# Mutating a nanobody against a bacterial HEAT repeat protein

The target is a bacterial HEAT repeat domain-containing protein.

Target sequence: MRRAVTEGLRIWTSRDYFKQHPEIAVQLLSKLNDDESEYVRKSVGNALKDISKKHEKLVINELEQWDLSKKTINQVYKYAMKYIQKKGGHAL

Starting nanobody (both chains numbered sequentially): AVQLQASGGGFVQPGGSLRLSCAASGFTFSPFIMGWFRQAPGKEREFVSAILYSGVRTYYADSVKGRFTISRDNSKNTVYLQMNSLRAEDTATYYCARLENAEDSDSKGFFEVDVWGQGTQVTVSS

Backbone model:
Amino acid sequence: MRRAVTEGLRIWTSRDYFKQHPEIAVQLLSKLNDDESEYVRKSVGNALKDISKKHEKLVINELEQWDLSKKTINQVYKYAMKYIQKKGGHAL
Amino acid sequence: AVQLQASGGGFVQPGGSLRLSCAASGFTFSPFIMGWFRQAPGKEREFVSAILYSGVRTYYADSVKGRFTISRDNSKNTVYLQMNSLRAEDTATYYCARLENAEDSDSKGFFEVDVWGQGTQVTVSS
């Protein structure tokens, strides 16, 4: 738990590296999608959401592989997809 | 407006097959989880199946596993439900739906309905 939170925080504080390597950031964040801490899961989801603003396909392609029958992972998915789904969900 | 129109229902004998279609309009279809629910007379609506964006992951109620197959065609904004080996207990009005992920502790399942479609009747009888 504490190691997973620390790694998540280091991902964010090393933004220049992960701006150049978003696929690595997505892979590392995905490993935390079932963390026992709701705080960590919300942080992971919001980080994936932020990445999705510039890397929509990368985030969607990873997230569609997730098992949403587990409530913890389902929660992270909801946070991560919030930007993409809000953008696409409006009535035309 | 956001609209979901189910079609393809009808009368069929036990052991038969039907294919339902759900045409979506008024929103960007591809990033949404889509699903099917059904409601028999006098009963509550129940989950049947769900499908994610590309169809890599699908979910089924235990009562339909191995007999029903959900699919989608994002180029046509359409979700399908292939129903094989139909039984009398499959008789119901079938609804397609746009889904969202369920909130935590007070949810009965993994998905909640965001938008309901109009239903199509499936009747299985000898």
């Amino acid at each position: 738990m504490r190691r997973a939170v620390t790694e998540g925080l280091r991902i964010w504080t090393s933004r220049d590296y992960f701006k150049q390597h978003p696929e690595i950031a997505v892979q590392l964040l995905s490993k935390l999608n079932d963390d026992e801490s709701e705080y960590v899961r919300k942080s992971v989801g919001n980080a994936l959401k932020d990445i999705s603003k510039k890397h929509e396909k990368l985030v969607i392609n990873e997230l569609e592989q997730w098992d949403l029958s587990k409530k913890t992972i389902n929660q992270v998915y909801k946070y991560a997809m919030k930007y993409i789904q809000k953008k696409g969900g409006h009535a035309l | 407006a956001v609209q979901l129109q189910a079609s393809g229902g009808g009368f069929v004998q036990p052991g038969g097959s039907l294919r339902l279609s759900c045409a979506a309009s008024g929103f960007t279809f591809s990033p949404f989880i889509m699903g099917w629910f059904r409601q028999a007379p006098g009963k509550e609506r129940e989950f049947v199946s769900a499908i994610l964006y590309s169809g890599v992951r699908t979910y089924y109620a235990d009562s339909v596993k191995g007999r029903f197959t959900i699919s989608r065609d994002n180029s046509k904004n359409t979700v399908y439900l292939q129903m094989n080996s139909l039984r009398a207990e499959d008789t119901a009005t079938y609804y397609c739906a746009r889904l969202e992920n369920a909130e935590d502790s007070d949810s009965k399942g993994f998905f909640e309905v965001d938008v309901w479609g109009q239903g199509t009747q499936v009747t299985v009888s000898s």

All structures and outcomes here come from computation, and none has been checked by experiment.

## Candidate 1: Phe32Gly, Asn101Pro

Phe32Gly in CDR1 and Asn101Pro in CDR3 give a poorer predicted binder than the starting nanobody, which remains the template (the best design so far). Phe32 normally lies against target Gln85, Gly88 and Gly89, while Asn101 hydrogen-bonds to target Asn74 and, through its backbone, Lys78. The mutant cannot be placed reliably. Glycine removes a ring and proline constrains the backbone, so either could be responsible.

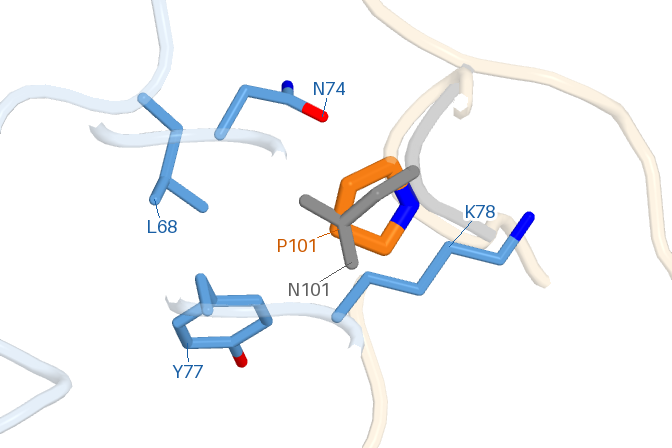
Asn101Pro, with the old side chain gray, the new one orange, and target Leu68, Asn74, Tyr77 and Lys78 blue. Here and below, any dashes link polar atoms that lie close in one sampled model; the description keeps to bonds found in a majority of the models.

## Candidate 2: Ser54Gly, Glu100Asp

Predicted affinity rises with Ser54Gly in CDR2 and Glu100Asp in CDR3, and this becomes the template. Gly54 replaces serine's hydrogen bond to target Glu64 with a backbone one. Glu100 had no consistent partner, but the shorter Asp100 forms a salt bridge with target Lys78. That pairing plausibly helps, though the two mutations are not separated.

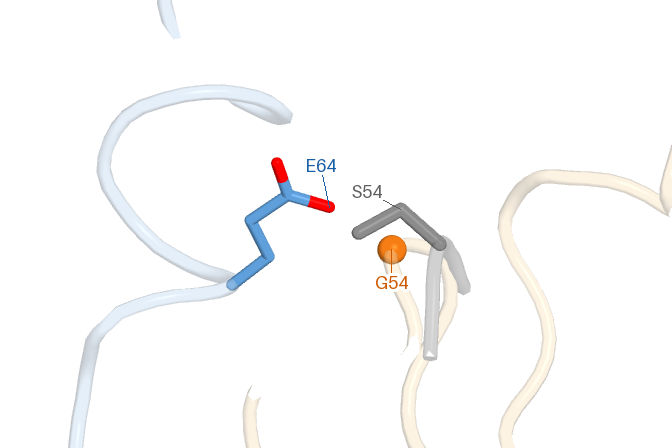
Ser54Gly beside target Glu64.

## Candidate 3: Gly54Ile, Asp100Leu

Gly54Ile with Asp100Leu is computed to be unfavorable. Ile54 keeps the backbone bond to target Glu64 and adds packing there and on Asn61. Leu100, however, cannot pair with target Lys78 and only grazes Gln85. The lost salt bridge may outweigh several new CDR2 hydrogen bonds.

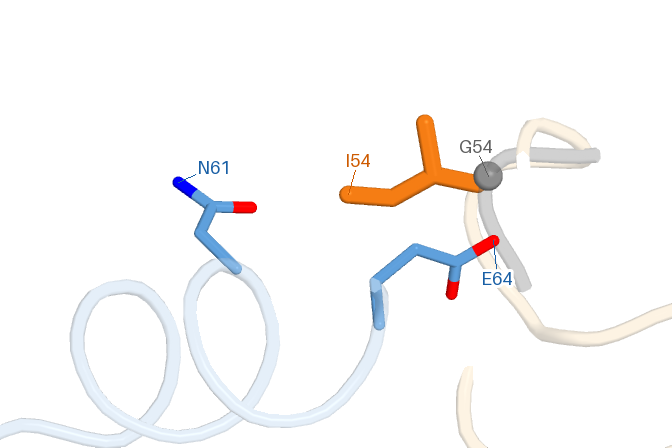
Gly54Ile with target Asn61 and Glu64.

## Candidate 4: Ser105Asn, Phe111Arg

The CDR3 mutations Ser105Asn and Phe111Arg are predicted to be severely damaging. In the template, Ser105 only brushes target Lys71, whereas Phe111 rests on target Leu68. Putting a charge into that hydrophobic contact is the likelier problem, but there is no dependable model of the mutant complex.

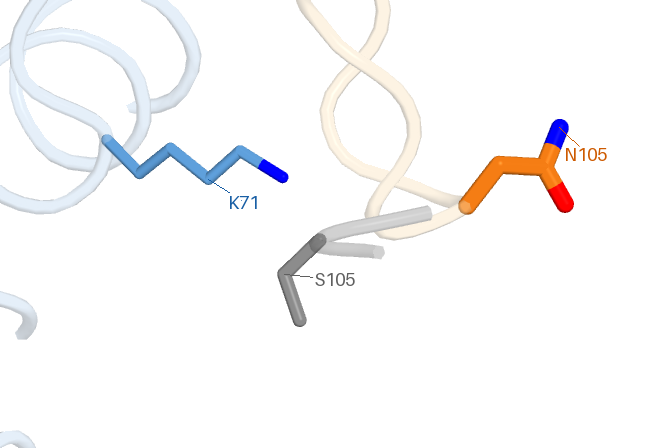
Ser105Asn near target Lys71, overlaid on the template's pose.

## Candidate 5: Pro31Ser, Asp100Phe

Combining Pro31Ser in CDR1 with Asp100Phe makes a far poorer predicted binder, with an uncertain binding mode. Pro31 sits against target Ile84, to which serine offers less nonpolar surface, and phenylalanine cannot replace Asp100's salt bridge to target Lys78. Both losses may contribute.

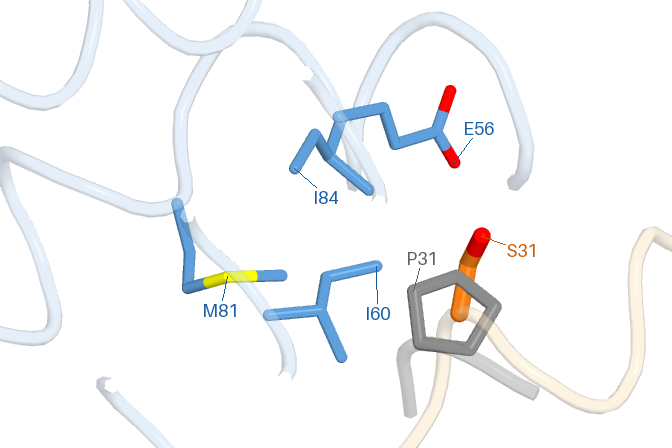
Pro31Ser with target Glu56, Ile60, Met81 and Ile84.

## Candidate 6: Thr28Asp, Ala102Val

With Thr28Asp in CDR1 and Ala102Val in CDR3, predicted affinity falls. Asp28 preserves the packing and backbone hydrogen bond with target Gly88, and Val102, like alanine, hardly reaches the target. Binder Glu103 loses its salt bridge to target Lys78 while other contacts appear, so the cause is unclear.

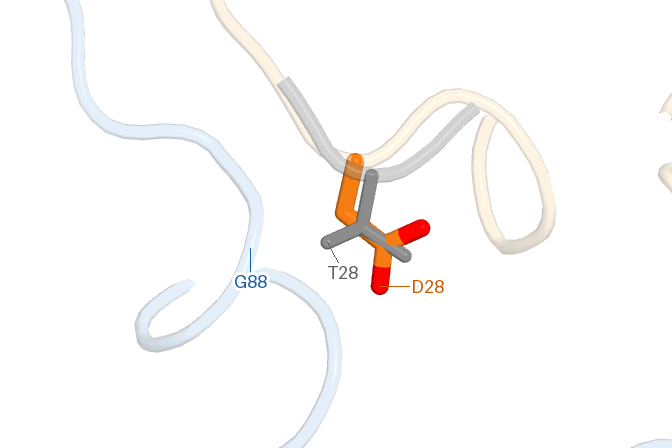
Thr28Asp beside target Gly88.

## Candidate 7: Leu52Ile

Leu52Ile in CDR2 is predicted to be advantageous and is carried forward. Leucine touches target Glu64 and Leu68, while isoleucine keeps only Glu64. Nearby, binder Val56 now meets Glu64 too, and binder Arg57 regains a hydrogen bond to the backbone of target Trp66. Branching closer to the main chain may seat the loop better.

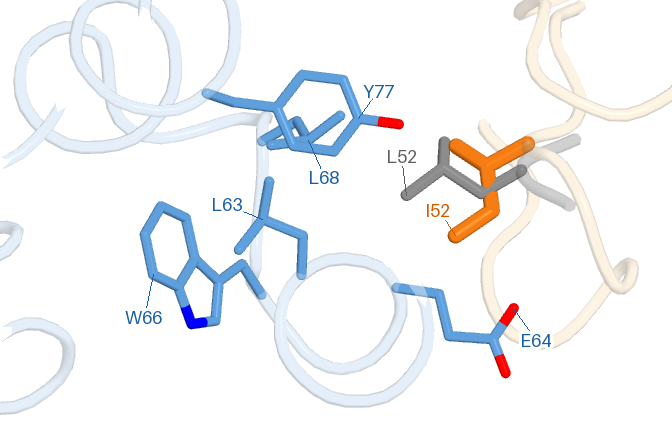
Leu52Ile among target Leu63, Glu64, Trp66, Leu68 and Tyr77.

## Candidate 8: Phe110Pro

Predicted affinity falls sharply with Phe110Pro in CDR3. Phe110 contacts target Ser69 and Lys71 and makes a backbone hydrogen bond to Asn74. Proline touches Ser69 and Asn74 without that bond, and binder Asn101 loses its hold on target Asn74 and Tyr77. In this sequence, the disturbance seems to spread across the loop.

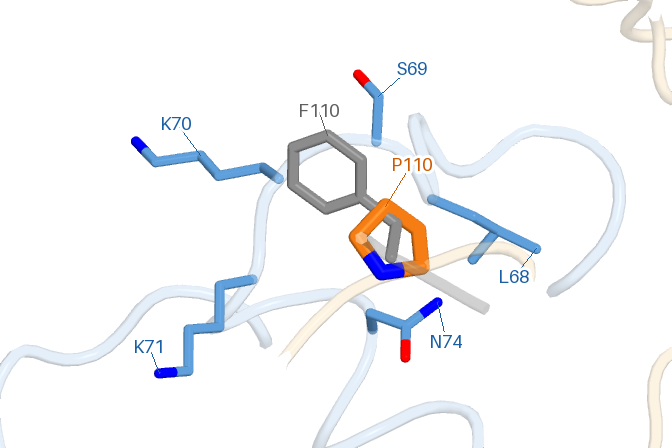
Phe110Pro with target Ser69, Lys71 and Asn74.

## Candidate 9: Tyr59His, Asn101Leu, Phe110His

Tyr59His in CDR2, together with Asn101Leu and Phe110His, is computed to be strongly unfavorable. All three original residues engage one patch: Tyr59 at target Leu68 and Ser69, Phe110 at Ser69, Lys71 and Asn74, and Asn101 at Asn74, Tyr77 and Lys78. Two rings shrink and a hydrogen-bonding amide disappears, but no trustworthy pose emerges to show which matters.

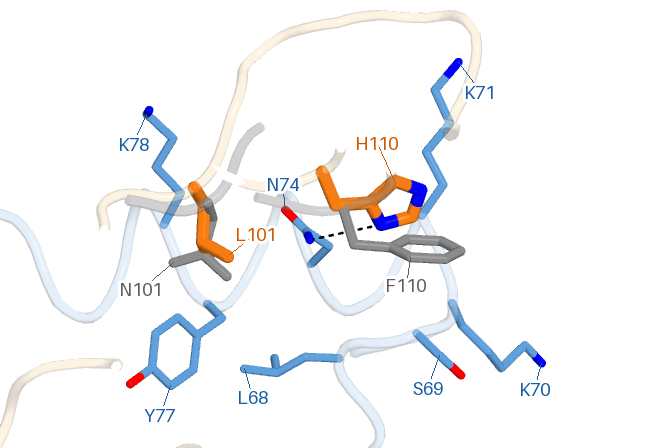
Asn101Leu and Phe110His near target Ser69, Lys71, Asn74, Tyr77 and Lys78.

## Candidate 10: Pro31Ile, Phe110Pro

Pro31Ile plus Phe110Pro yields a better predicted binder and the new template. Ile31 keeps proline's contact with target Ile84 and backbone bond to Gln85. Pro110 touches only target Ser69, and binder Glu103 loses its salt bridge to target Lys78.

Only Pro31Ile separates this from candidate 8, so it accounts for the reversal in this background. The contacts do not explain why, although isoleucine may suit the hydrophobic Ile84 better or free the CDR1 backbone.

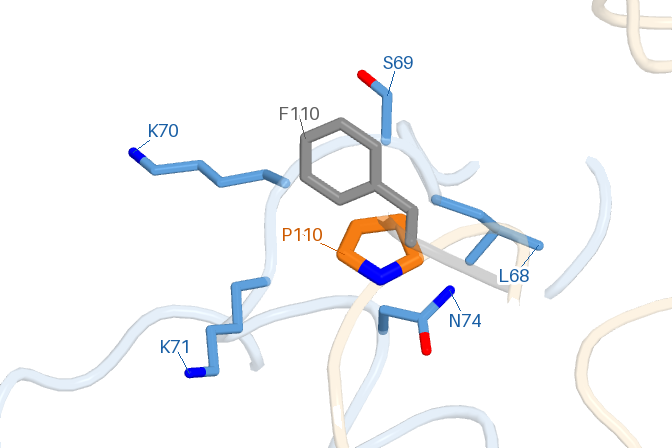
Phe110Pro beside target Leu68 through Lys71 and Asn74.

## Candidate 11: Phe32Gly, Pro110Phe

Pairing Phe32Gly with the reversion Pro110Phe is predicted to be highly damaging, and the complex no longer models convincingly. Earlier templates accommodated Phe110, so suspicion falls on removing the Phe32 ring from target Gln85, Gly88 and Gly89.

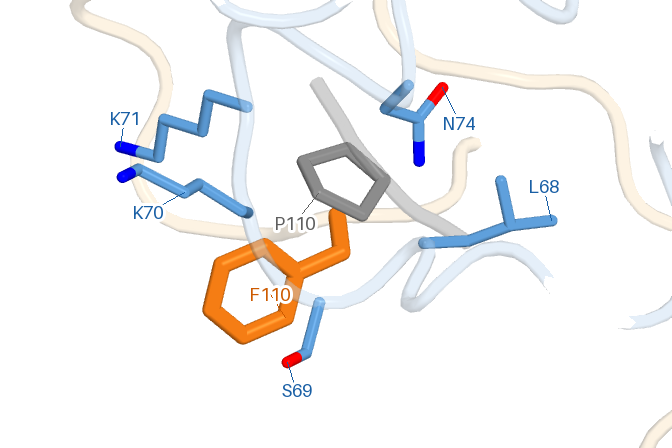
Pro110Phe with target Ser69, Lys71 and Asn74.

## Candidate 12: Arg57Lys

Arg57Lys in CDR2 makes a much poorer predicted binder. Arginine hydrogen-bonds to the backbones of target Gln65 and Trp66 and also contacts Asp67. Lysine still lies against the first two but forms neither bond, and the bridge from binder Asp100 to target Lys78 disappears. The site appears to need arginine's spread of hydrogen-bond donors, beyond positive charge alone.

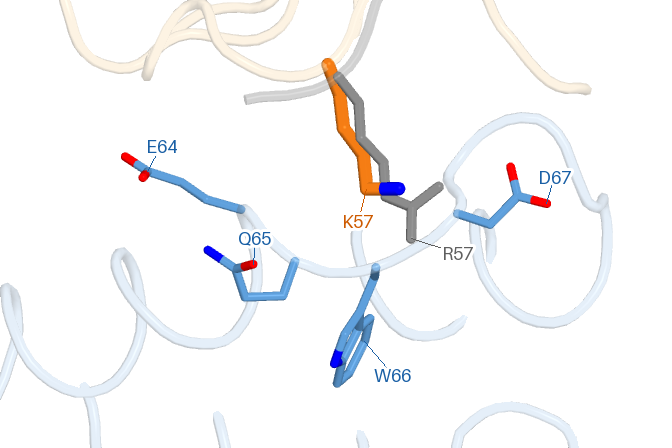
Arg57Lys with target Glu64, Gln65, Trp66 and Asp67.

## Candidate 13: Phe32Met

Phe32Met is computed to be very unfavorable. Methionine retains target Gln85 but loses Gly88 and Gly89. Glycines leave a helix's backbone exposed, and a flat ring probably covers that surface better than a flexible chain. Binder Glu103 recovers its salt bridge to target Lys78, which does not compensate.

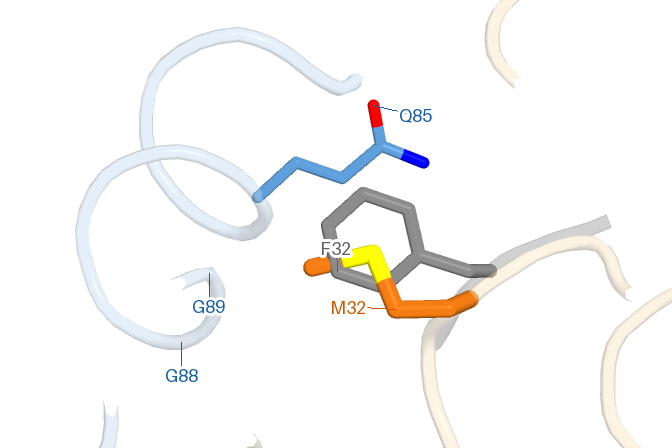
Phe32Met with target Gln85, Gly88 and Gly89.

## Candidate 14: Phe27Gln, Asp100Lys

When Phe27Gln in CDR1 joins Asp100Lys, predicted affinity falls steeply. Gln27 gives up the ring's contact with target Gly89, and binder Gly26, Thr28 and Arg98 lose hydrogen bonds to the nearby target backbone. Lys100 finds no stable partner, as might be expected when a positive charge replaces the acid facing target Lys78. Either site could explain the drop.

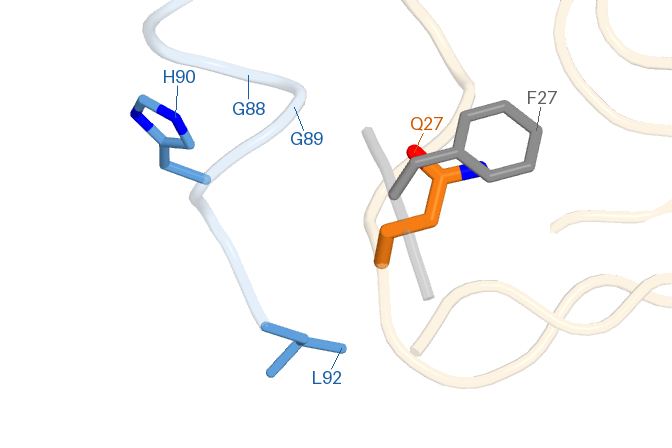
Phe27Gln near target Gly88, Gly89, His90 and Leu92.

## Candidate 15: Gly26Glu, Tyr53Met, Val56Leu

Gly26Glu in CDR1, with Tyr53Met and Val56Leu in CDR2, is computed to be favorable, and all three enter the template. Glu26 keeps the backbone bond to target Ala91 and adds packing there. Met53 stays on target Glu64 while trading Ile60 for Tyr77, and Leu56 shifts from target Glu64 to Gln65. Binder Gly54 and Ser107 gain hydrogen bonds to target Glu64 and Lys78, respectively. The overall fit seems closer, but no single mutation can be credited.

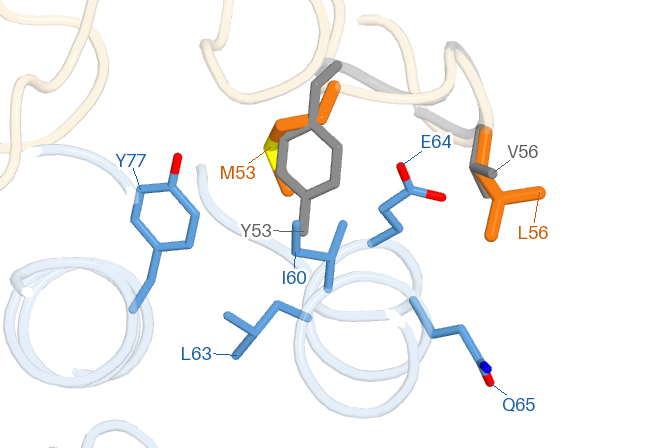
Tyr53Met and Val56Leu with target Ile60, Glu64, Gln65 and Tyr77.

## Candidate 16: Glu26Tyr

Glu26Tyr is predicted to be tolerated, with essentially no change, so the template keeps Glu26. Tyrosine loses the packing on target Ala91 but preserves the bond between the backbones, suggesting that the main chain matters most here.

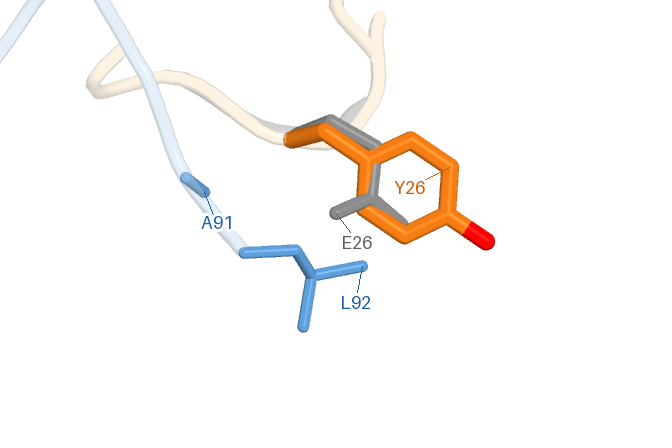
Glu26Tyr beside target Ala91 and Leu92.

## Candidate 17: Phe32Gly, Ala102Asp

Phe32Gly with Ala102Asp gives a far poorer predicted binder whose placement is unresolved. Glycine removes the ring covering target Gln85 and Gly89. In this template, Ala102 nestles among target Lys78, Met81 and Lys82, where aspartate may be too large or polar despite the neighboring lysines. Losing Phe32 could also suffice.

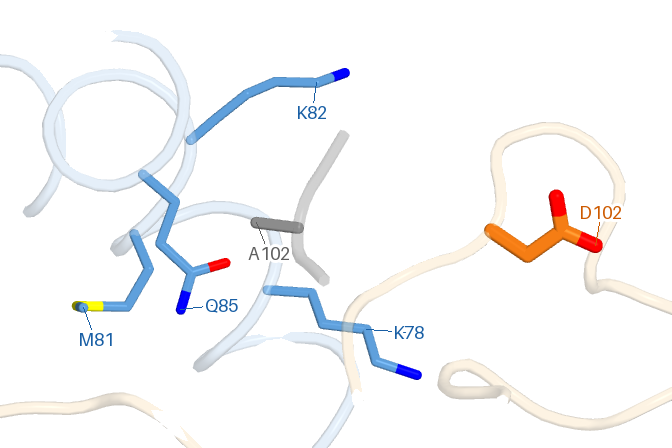
Ala102Asp overlaid on the template's pose, with target Lys78, Met81, Lys82 and Gln85.

## What this target wants from a binder

The best design overall is candidate 15, a far better predicted binder than the start, with a confidently modelled interface. It carries Gly26Glu, Pro31Ile, Leu52Ile, Tyr53Met, Ser54Gly, Val56Leu, Glu100Asp and Phe110Pro.

Final sequence: AVQLQASGGGFVQPGGSLRLSCAASEFTFSIFIMGWFRQAPGKEREFVSAIIMGGLRTYYADSVKGRFTISRDNSKNTVYLQMNSLRAEDTATYYCARLDNAEDSDSKGPFEVDVWGQGTQVTVSS

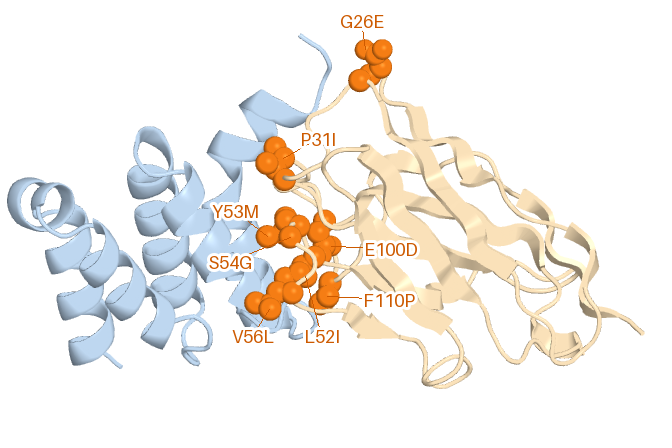
The final complex, with the target pale blue, the binder pale orange and side chains that differ from the start as orange spheres.

In CDR1, the predictions favor aromatic rings at 32 and probably 27 over the target's Gly88 and Gly89, and isoleucine at 31 against target Ile84. Binder positions 26 and 28 supply backbone hydrogen bonds, with some freedom of side chain at 26.

In CDR2, they favor isoleucine at 52 beside target Glu64 and arginine at 57 to bond with the target backbone. Met53, Gly54 and Leu56 are supported only in combinations.

In CDR3, the preferred pattern is a short acid at 100 facing target Lys78, a small residue at 102 and a hydrophobic ring at 111 on target Leu68, all inferred from paired mutations. Proline at 110 fares well only alongside Ile31.

The predictions argue against removing the CDR1 rings, making position 100 hydrophobic or positive, and assuming that similar residues are interchangeable: lysine at 57 and methionine at 32 each carry a large computed cost.